Greasy strands and a rim of charge: designing a minibinder for a LysR-family regulator

The target is a LysR family transcriptional regulator from Salmonella enterica, and the sequence used here may be only one domain of it. Proteins of this family are bacterial transcription factors that switch genes on or off.

Target sequence: MLWFQWPPLNNRSIVCTHFNRLECILVCSENHPRLGDTATIDEILQESFTQLVSRATGMKEYHSLIDDVLGERIIGLRSKSVMTIANSISSTELIGFLPQTFVDYYSSSIKLKKVATPFTIAPIQFYLMYNRASLNNSGFAELIEHITKKR

The binder is a 79-residue minibinder with two helices followed by two strands.

Starting binder sequence: MSSEERLRELAERLFSLMVEMVFQPSDETLEELQEVAEQIENYYRERGHEYDLDFVPLYEPDGGKLRPVGAALIIEELN

Co-folded model of the target and the binder:
Amino acid sequence: MLWFQWPPLNNRSIVCTHFNRLECILVCSENHPRLGDTATIDEILQESFTQLVSRATGMKEYHSLIDDVLGERIIGLRSKSVMTIANSISSTELIGFLPQTFVDYYSSSIKLKKVATPFTIAPIQFYLMYNRASLNNSGFAELIEHITKKR
Amino acid sequence: MSSEERLRELAERLFSLMVEMVFQPSDETLEELQEVAEQIENYYRERGHEYDLDFVPLYEPDGGKLRPVGAALIIEELN
Repeated sequence: MLWFQWPPLNNRSIVCTHFNRLECILVCSENHPRLGDTATIDEILQESFTQLVSRATGMKEYHSLIDDVLGERIIGLRSKSVMTIANSISSTELIGFLPQTFVDYYSSSIKLKKVATPFTIAPIQFYLMYNRASLNNSGFAELIEHITKKR
Repeated sequence: MSSEERLRELAERLFSLMVEMVFQPSDETLEELQEVAEQIENYYRERGHEYDLDFVPLYEPDGGKLRPVGAALIIEELN
């Protein structure tokens, strides 16, 4: 059973629709003195990283995606703000992971270079699940449209 | 603000909180997500519809840990 495809595919009365995907990519400043458009793990691990600080008590599962691949890293900045992290990466030698959609959306105001890596971080997938028959209700169909509307 | 604008804002807020739960899970964010879901449910309840919105994070086992791989929003019509 795949975690990405809910529910199991044998129930025709249930709609399971993928409606969004977030990919995290490694970024640095456009003029980073050491990293080019690609990097090895050894090159990456010699850099100082940003770290997004979570207030979740006892839960760090969000960071485990990166930790599973890279392990221990030098942390040069900790912040609760994704925007502060992005601006810091753009203006310093710090590097970090950001959602690709964030990087693309702000590309006119925050200049970042995408660094291709020899590993991937699994994309975060968003699914919507409901009974097909509920679409006969116009209020329900309206709600589905609002949730799935692309931006 | 019109009712349609209010629903649109709630739906956008809900998605933003789902994204936040993936990147920065916290009890505070979960509570906000549940509050927004309840506001959407109440919007429809006022209009004669009983819906239930449930956020479900998706994980896979990884060496004794659970690694986040996505999320689902389950929407049910209640009678």

The site poses a mixed chemical problem. Its centre is greasy: target strand residues F19, L22, F126 and L128, with helix residues L143 and I147 close by. Around that lie the tryptophans W3 and W6 and a scatter of polar and charged groups, including R55, E61, D68, N137, E142 and H146. A binder has to cover the oil without stranding polar groups, and meet the charges where they occur. The starting binder lays helix 1 across the greasy patch and pairs its strand 2, through backbone hydrogen bonds, with target residues Q125, Y127 and M129. Every structure here, and every verdict on binding, comes from computation; nothing was measured in the lab. Each mutant below is compared with the running best, which at first is the starting binder.

Problem: Binder residue I40, on helix 2, packs on target L143. The replacement is I40R. Does I40R give this binder better predicted affinity for the target than the running best has?

Solution: No, much poorer affinity is predicted, and the running best stays. The model finds no dependable placement for R40, so there are no new contacts to read. A likely reason is that a long, charged arginine is a poor substitute for isoleucine beside a leucine.

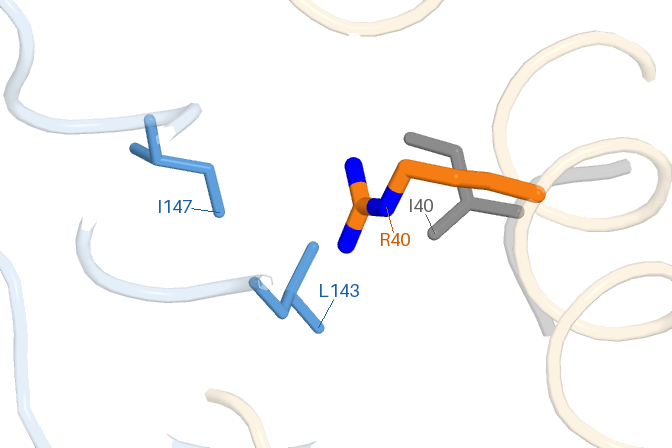
I40R on the binder, laid onto the earlier design's pose, with the old side chain gray, the new one orange and target residues L143 and I147 blue. Here and below, any dashes link polar atoms that lie close in one sampled model; the text counts only contacts that most of the models share.

Problem: A11 sits on helix 1 and packs on target H146. The replacement is A11K. Does the A11K variant lose affinity for the target?

Solution: Yes, a large loss of affinity is predicted, so A11 is kept. The modelled interface is too uncertain to say where K11 goes. Lysine is far bulkier than alanine and carries a charge, and either property could be the trouble at a close helix contact.

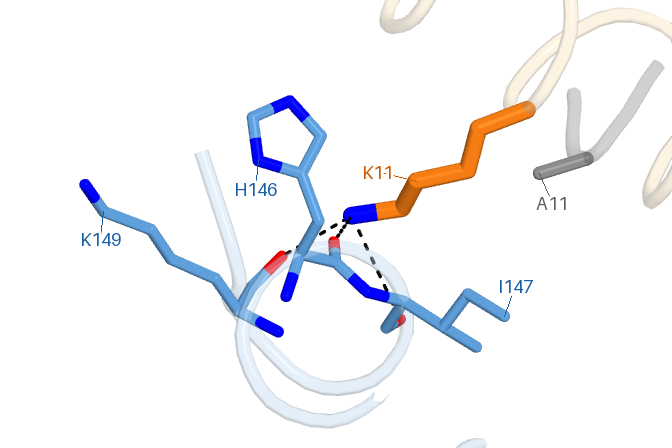
A11K on the binder, with target residues H146, I147 and K149.

Problem: Three replacements come together: E60Y, P61M and L73F. E60 and P61, on strand 1, both pack on target W3. L73, on strand 2, shares backbone hydrogen bonds with Y127 and M129 and packs on L128 and I147. Is this variant predicted to be the better binder here?

Solution: No, it is predicted to be far worse, and none of the three is carried forward. No trustworthy set of contacts emerges for the new residues. With three changes at once, the blame cannot be assigned.

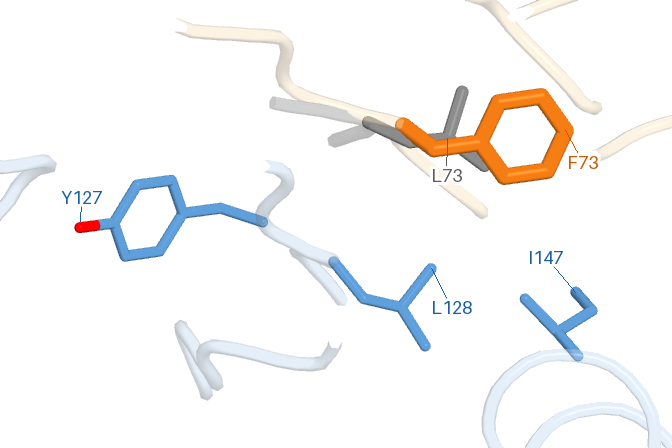
L73F on the binder, with target residues Y127, L128 and I147.

Problem: The next mutant combines A71I, L73F and E77Y, all on strand 2. A71 pairs through its backbone with target Q125 and Y127 and packs on F126. L73 has the backbone pairing and packing just described. E77 hydrogen-bonds to S134 and N137. State whether this combination is favourable or unfavourable for binding.

Solution: Unfavourable, by prediction, though the drop is less severe than for the mutants before it. The running best is unchanged. The new side chains have no reliable modelled position. L73F has now appeared in two losing groups, but never alone, so its own effect remains open.

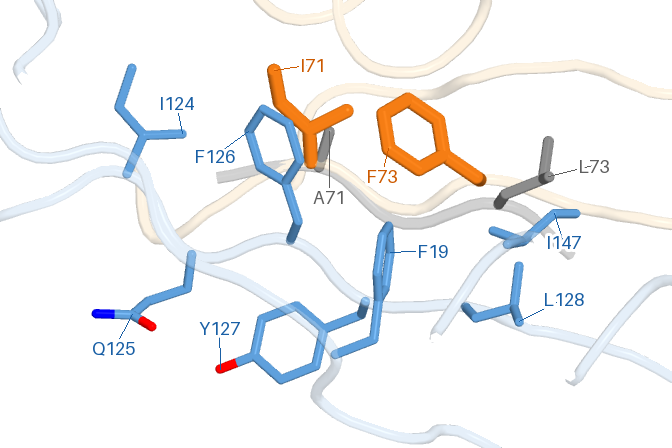
L73F and A71I on the binder, with target residues F19, I124, Q125, F126, Y127, L128 and I147.

Problem: Q24M, E60L and I75T are made together. Q24, in the loop between the helices, packs on target L52 and its side chain hydrogen-bonds to the backbone of K80. E60 packs on W3. I75, on strand 2, packs on L128, F140 and L143 and shares a backbone hydrogen bond with M129. Is this variant a poorer binder of the target than the running best?

Solution: Yes, a much poorer binder by prediction, and all three replacements are dropped. The model cannot place the new residues with any assurance. I75T puts a polar group among greasy neighbours, which may contribute, but the mutant does not isolate it.

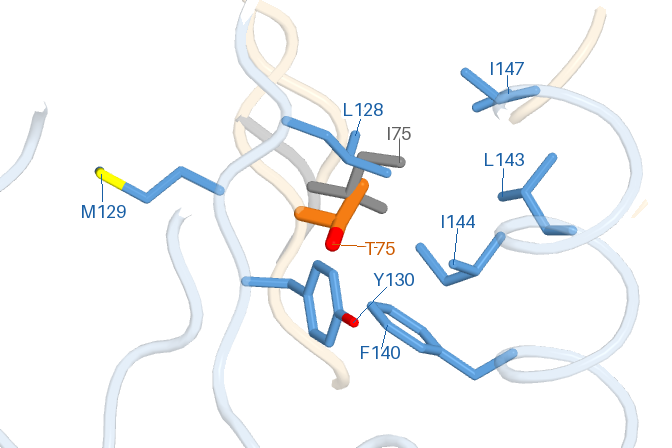
I75T on the binder, laid onto the earlier design's pose, with target residues L128, M129, Y130, F140, L143, I144 and I147.

Problem: L58, on strand 1, packs on target W6 and Y127. The replacement is L58A. Does L58A give this binder better predicted affinity for the target than the running best has?

Solution: No, about equal affinity is predicted, and L58 stays. A58 packs on F4 and W6 and gives up Y127. Elsewhere, the side chain of Y44 hydrogen-bonds to the backbone of L143 instead of G139, and the backbone hydrogen bond from P25 to S54 disappears. The smaller side chain still finds greasy neighbours, which may be why little changes.

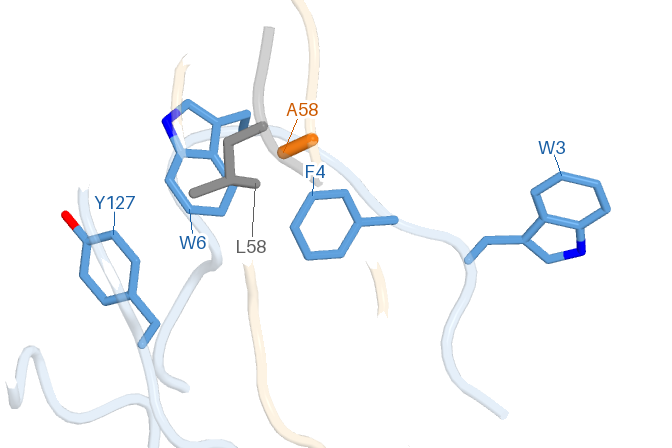
L58A on the binder, with target residues W3, F4, W6 and Y127.

Problem: I75 returns, this time alone, with the gentler replacement I75V. The isoleucine packs on target L128, F140 and L143 and pairs through its backbone with M129. Does the I75V variant lose affinity for the target?

Solution: No, affinity is predicted to be preserved, but without a gain the running best keeps I75. V75 holds the backbone hydrogen bond with M129 and packs on F140 and I144. Valine is slightly smaller but just as greasy, which probably explains the tolerance.

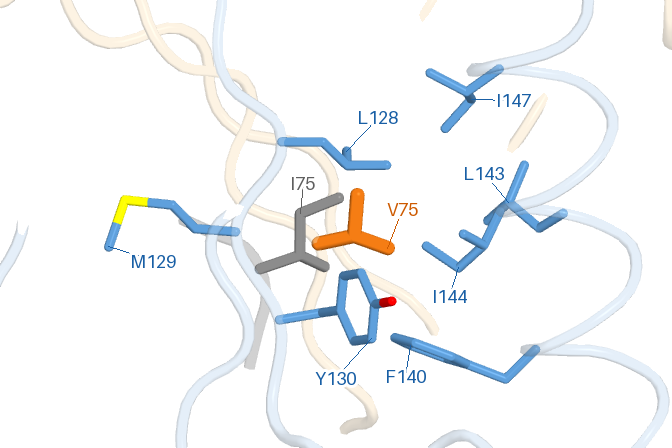
I75V on the binder, with target residues L128, M129, Y130, F140, L143, I144 and I147.

Problem: L53I, L73K and I74L are combined. L53, on strand 1, makes only marginal contact with target L143. L73 packs on L128 and I147 and pairs through its backbone with Y127 and M129. I74 packs on M129. Is this variant predicted to be the better binder here?

Solution: No, it is predicted to be far worse, and the running best stands. No settled interface is modelled. L73K brings a charge to a greasy spot and is a natural suspect, since the other two swaps are mild, but it is not proven guilty by this mutant.

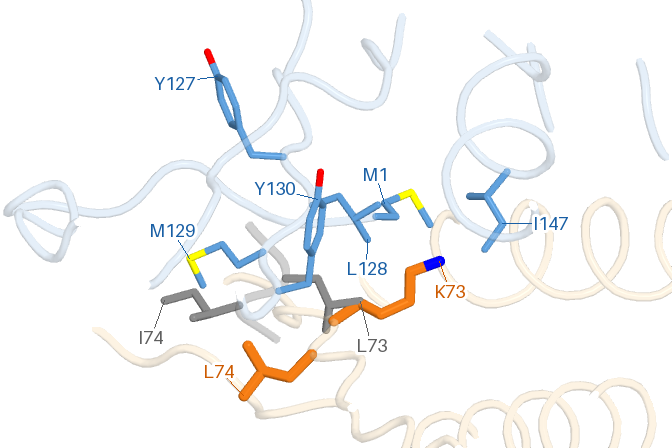
L73K and I74L on the binder, with target residues M1, Y127, L128, M129, Y130 and I147.

Problem: Y51, on strand 1, hydrogen-bonds to target N137 and to the backbone of F140, and packs on G139 and F140. The replacement is Y51F, which removes one hydroxyl. State whether Y51F is favourable or unfavourable for binding.

Solution: Favourable, by prediction, and Y51F joins the running best. F51 packs on N137, G139, F140 and L143, while both hydrogen bonds are gone. The likely reason is that a purely greasy ring suits F140 and L143 better, enough to outweigh the lost polar contacts.

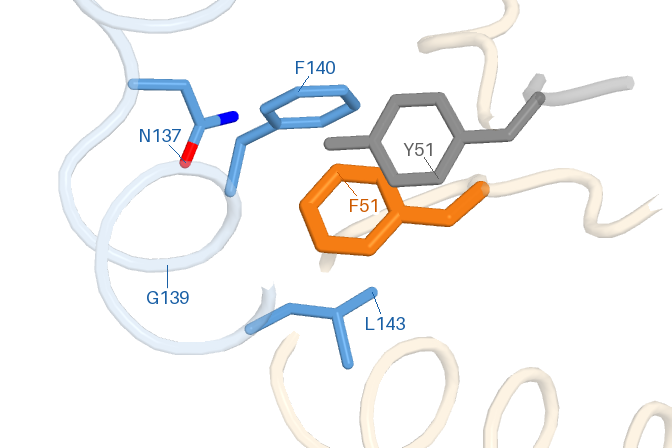
Y51F on the binder, with target residues N137, G139, F140 and L143.

Problem: F23M, A72R and E77D arrive together. F23, at the end of helix 1, packs on target L22, C24, Y62 and P99. A72, on strand 2, lightly grazes W6 and Y127. E77 hydrogen-bonds to N137 and packs on N137 and F140. Is this variant a poorer binder of the target than the running best?

Solution: Yes, a far poorer binder is predicted, and nothing is carried forward. The new residues have no credible modelled contacts, and the three effects cannot be separated.

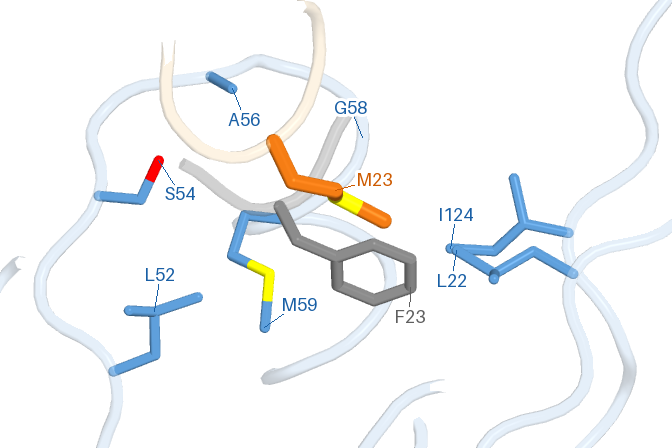
F23M on the binder, with target residues L22, L52, S54, A56, G58, M59 and I124.

Problem: F15V, V22L and I75V are made together. On helix 1, F15 packs on target F19, N20 and F126, and V22 packs on I124 and F126. On strand 2, I75 packs on L128, F140 and L143 and pairs with M129. Does this combination give the binder better predicted affinity for the target than the running best has?

Solution: Yes, much better affinity is predicted, and all three replacements are carried forward. The binder shifts on the target. V15 now packs on I147, while the binder's L22 reaches F19, N20, R21, L22 and F126 of the target. V75 keeps its pairing with M129 and packs on F140 and I144. I75V alone looked neutral in the starting binder, so the helix 1 changes, or the combination, probably matter more; the two helix changes are not separated.

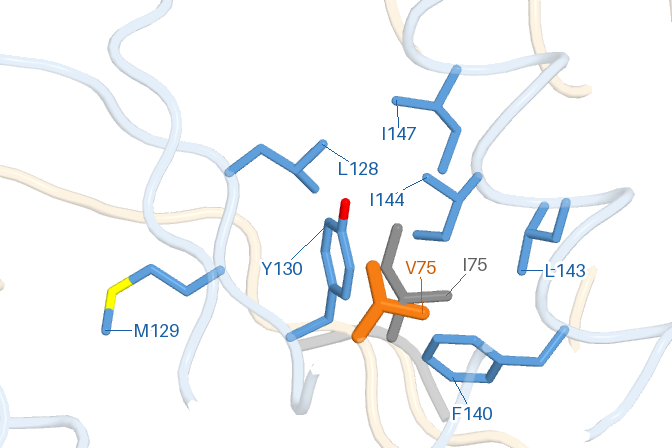
I75V on the binder, with target residues L128, M129, Y130, F140, L143, I144 and I147.

Problem: L22S, F51H and E76L are combined. The binder's L22 packs on target F19, N20, R21, L22 and F126. F51 packs on N137, G139 and F140. E76, on strand 2, only skims W3 and F140. Does this variant lose affinity for the target?

Solution: Yes, a large loss is predicted, and the running best stays. The model offers no firm interface. Two greasy residues become polar here, a plausible cause, though the mutant cannot say which change costs most.

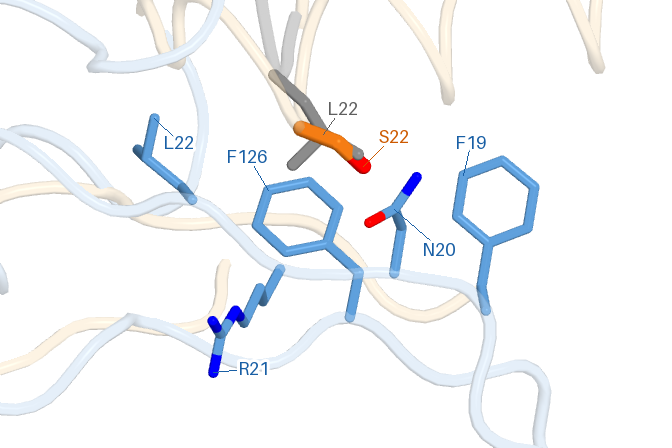
L22S on the binder, laid onto the earlier design's pose, with target residues F19, N20, R21, L22 and F126.

Problem: L73 is now changed alone, to glutamine: L73Q. The leucine packs on target L128 and I147 and shares backbone hydrogen bonds with Y127 and M129. Is the L73Q variant predicted to be the better binder here?

Solution: No, it is predicted to be far worse, and L73 is retained. The binder adopts a different pose, in which Q73 packs on M1 and pairs through its backbone with L2. Glutamine is polar, so it probably gives up the greasy match that leucine has with L128 and I147.

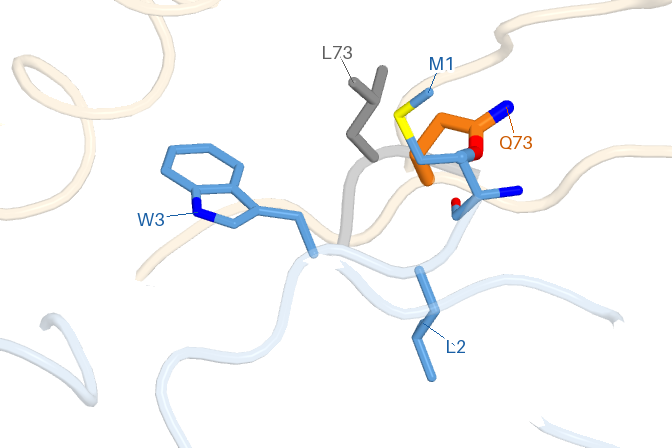
L73Q on the binder, with the old binder laid onto the new pose and target residues M1, L2 and W3.

Problem: F51H, L58Q and A71G come as a set. F51 packs on target N137, G139 and F140. L58 packs on W6, Y127 and M129. A71 pairs through its backbone with Q125 and Y127 and packs on F126. State whether this combination is favourable or unfavourable for binding.

Solution: Strongly unfavourable, by prediction, and the running best is untouched. No contacts can be read with confidence. Histidine and glutamine both add polarity where the old residues were greasy, which may hurt, but the shares are unknown.

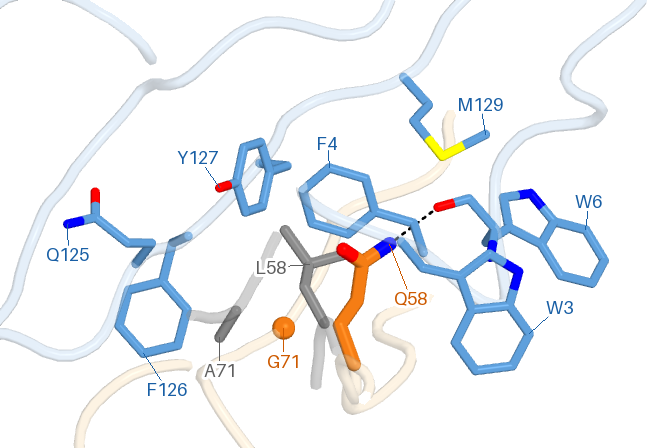
L58Q and A71G on the binder, with target residues W3, F4, W6, Q125, F126, Y127 and M129.

Problem: K65, on strand 2, sits near target D68 with only slight contact. The replacement K65R keeps the positive charge. Is the K65R variant a poorer binder of the target than the running best?

Solution: No, an equivalent binder is predicted, and K65 stays. R65 forms a salt bridge with D68, yet the prediction hardly moves. Perhaps the lysine already supplies most of what a positive charge can offer here.

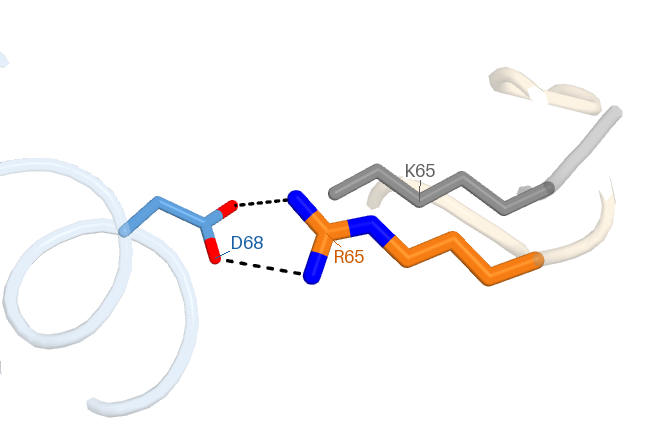
K65R on the binder, with target residue D68.

Problem: D27, at the start of helix 2, forms a salt bridge with target R55 and packs on it, and its side chain also hydrogen-bonds to S54 and to the backbone of R55. The replacement is D27E. Does D27E give this binder better predicted affinity for the target than the running best has?

Solution: No, far poorer affinity is predicted, so D27 remains. E27 keeps no lasting contact with the target, and the binder's L14 and L22 lose some packing too. The charge is the same, so the extra length of glutamate is the likely problem.

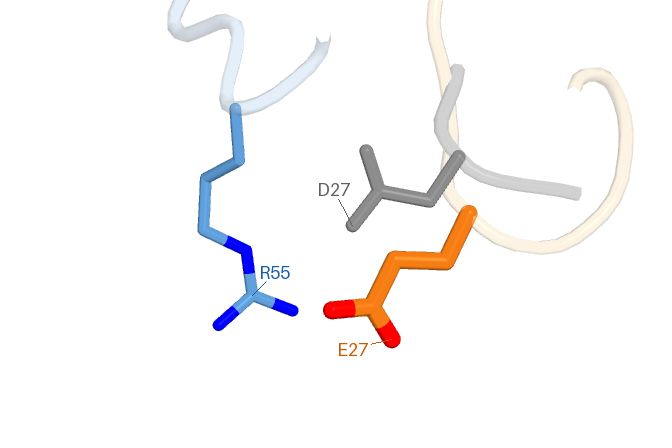
D27E on the binder, with the old binder laid onto the new pose and target residue R55.

Problem: V56, on strand 1, packs on target F4. The replacement is V56T, close in size but more polar. Does the V56T variant lose affinity for the target?

Solution: Yes, a large loss of affinity is predicted, and V56 is kept. T56 loses F4 and comes only marginally close to W3, while F23 lets go of Y105 and Y106. The added hydroxyl probably suits a greasy phenylalanine contact less well.

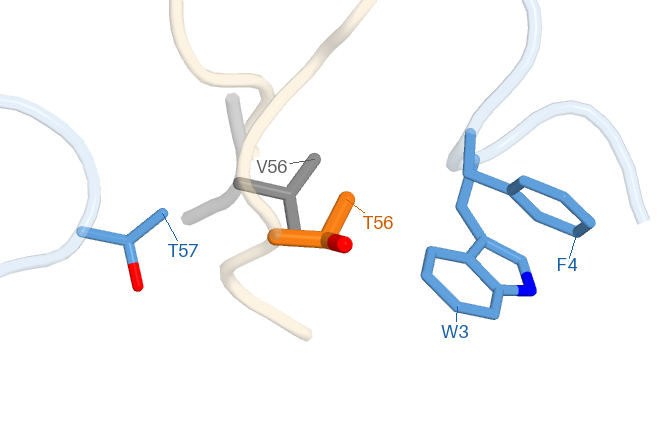
V56T on the binder, with target residues W3, F4 and T57.

Problem: V69, on strand 2, packs on target W6. The replacement is V69P. Is the V69P variant predicted to be the better binder here?

Solution: No, it is predicted to be far worse, and the running best stays. The model gives no secure position for P69. Proline tends to disrupt strands, and this strand pairs with the target nearby, so that is the likely reason.

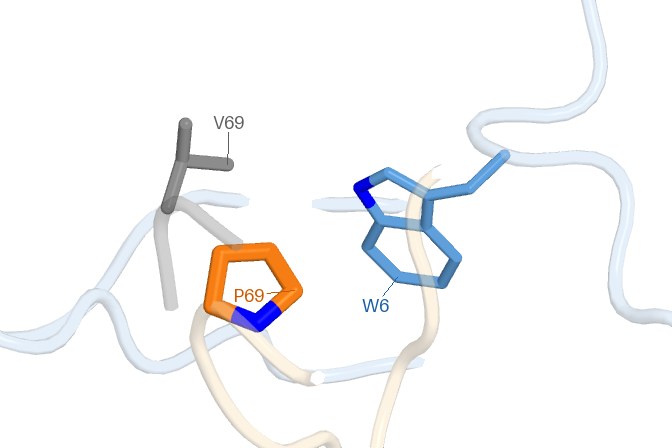
V69P on the binder, with target residue W6.

Problem: D27M, Y44L and I74R are combined. D27 holds target R55 and S54 as before. Y44, on helix 2, hydrogen-bonds to E142 and to the backbone of G139, and packs on G139 and L143. I74, on strand 2, packs on W3. State whether this combination is favourable or unfavourable for binding.

Solution: Strongly unfavourable, by prediction, and none of it is kept. No convincing interface is modelled. D27M removes the charge that answers R55, a likely contributor, though the three changes are not separated.

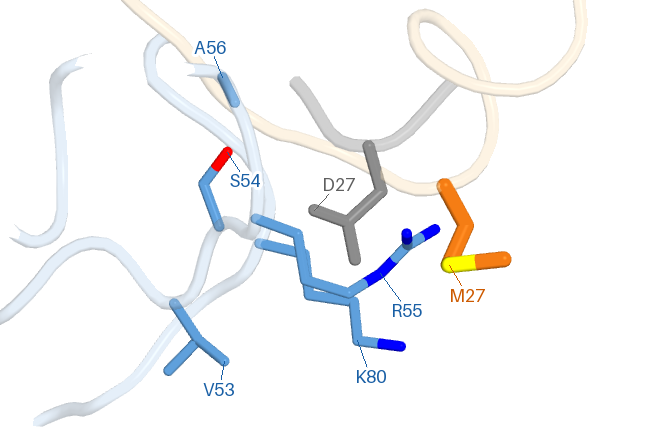
D27M on the binder, laid onto the earlier design's pose, with target residues V53, S54, R55, A56 and K80.

The overall best is therefore the binder carrying Y51F, F15V, V22L and I75V, predicted to be far better than the start.

Final binder sequence: MSSEERLRELAERLVSLMVEMLFQPSDETLEELQEVAEQIENYYRERGHEFDLDFVPLYEPDGGKLRPVGAALIVEELN

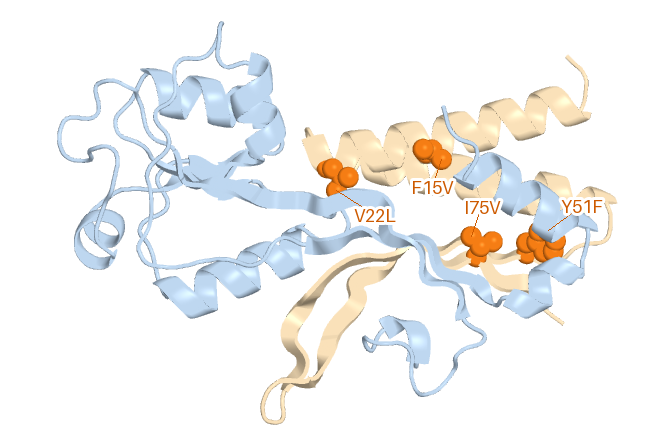
The whole final complex, with the target pale blue, the binder pale orange and the side chains that differ from the start shown as orange spheres.

What does this target want from a binder? The predictions favor a greasy core with a few well-placed polar contacts. On helix 1, small A11 suits the spot by H146, and the set of V15, L22 and V75 does well together, with L22 covering F19 and F126. On helix 2, I40 should stay greasy against L143, and D27 should stay aspartate to hold R55 and S54, since even glutamate is predicted to fail.

On strand 1, position 51 favors phenylalanine over tyrosine, and V56 is better left greasy beside F4. Position 58 tolerated alanine in the starting binder. On strand 2, L73 matters most clearly: glutamine alone is predicted to ruin the pose, while phenylalanine and lysine there failed only in company. Position 75 accepts isoleucine or valine, and position 65 accepts lysine or arginine near D68.

The things to avoid are charge at positions 11 and 40, polar swaps at 56 and 73, and proline at 69. Polar replacements at 22, 51, 58 and 75 also look risky, but they were seen only within groups, so that advice is more tentative.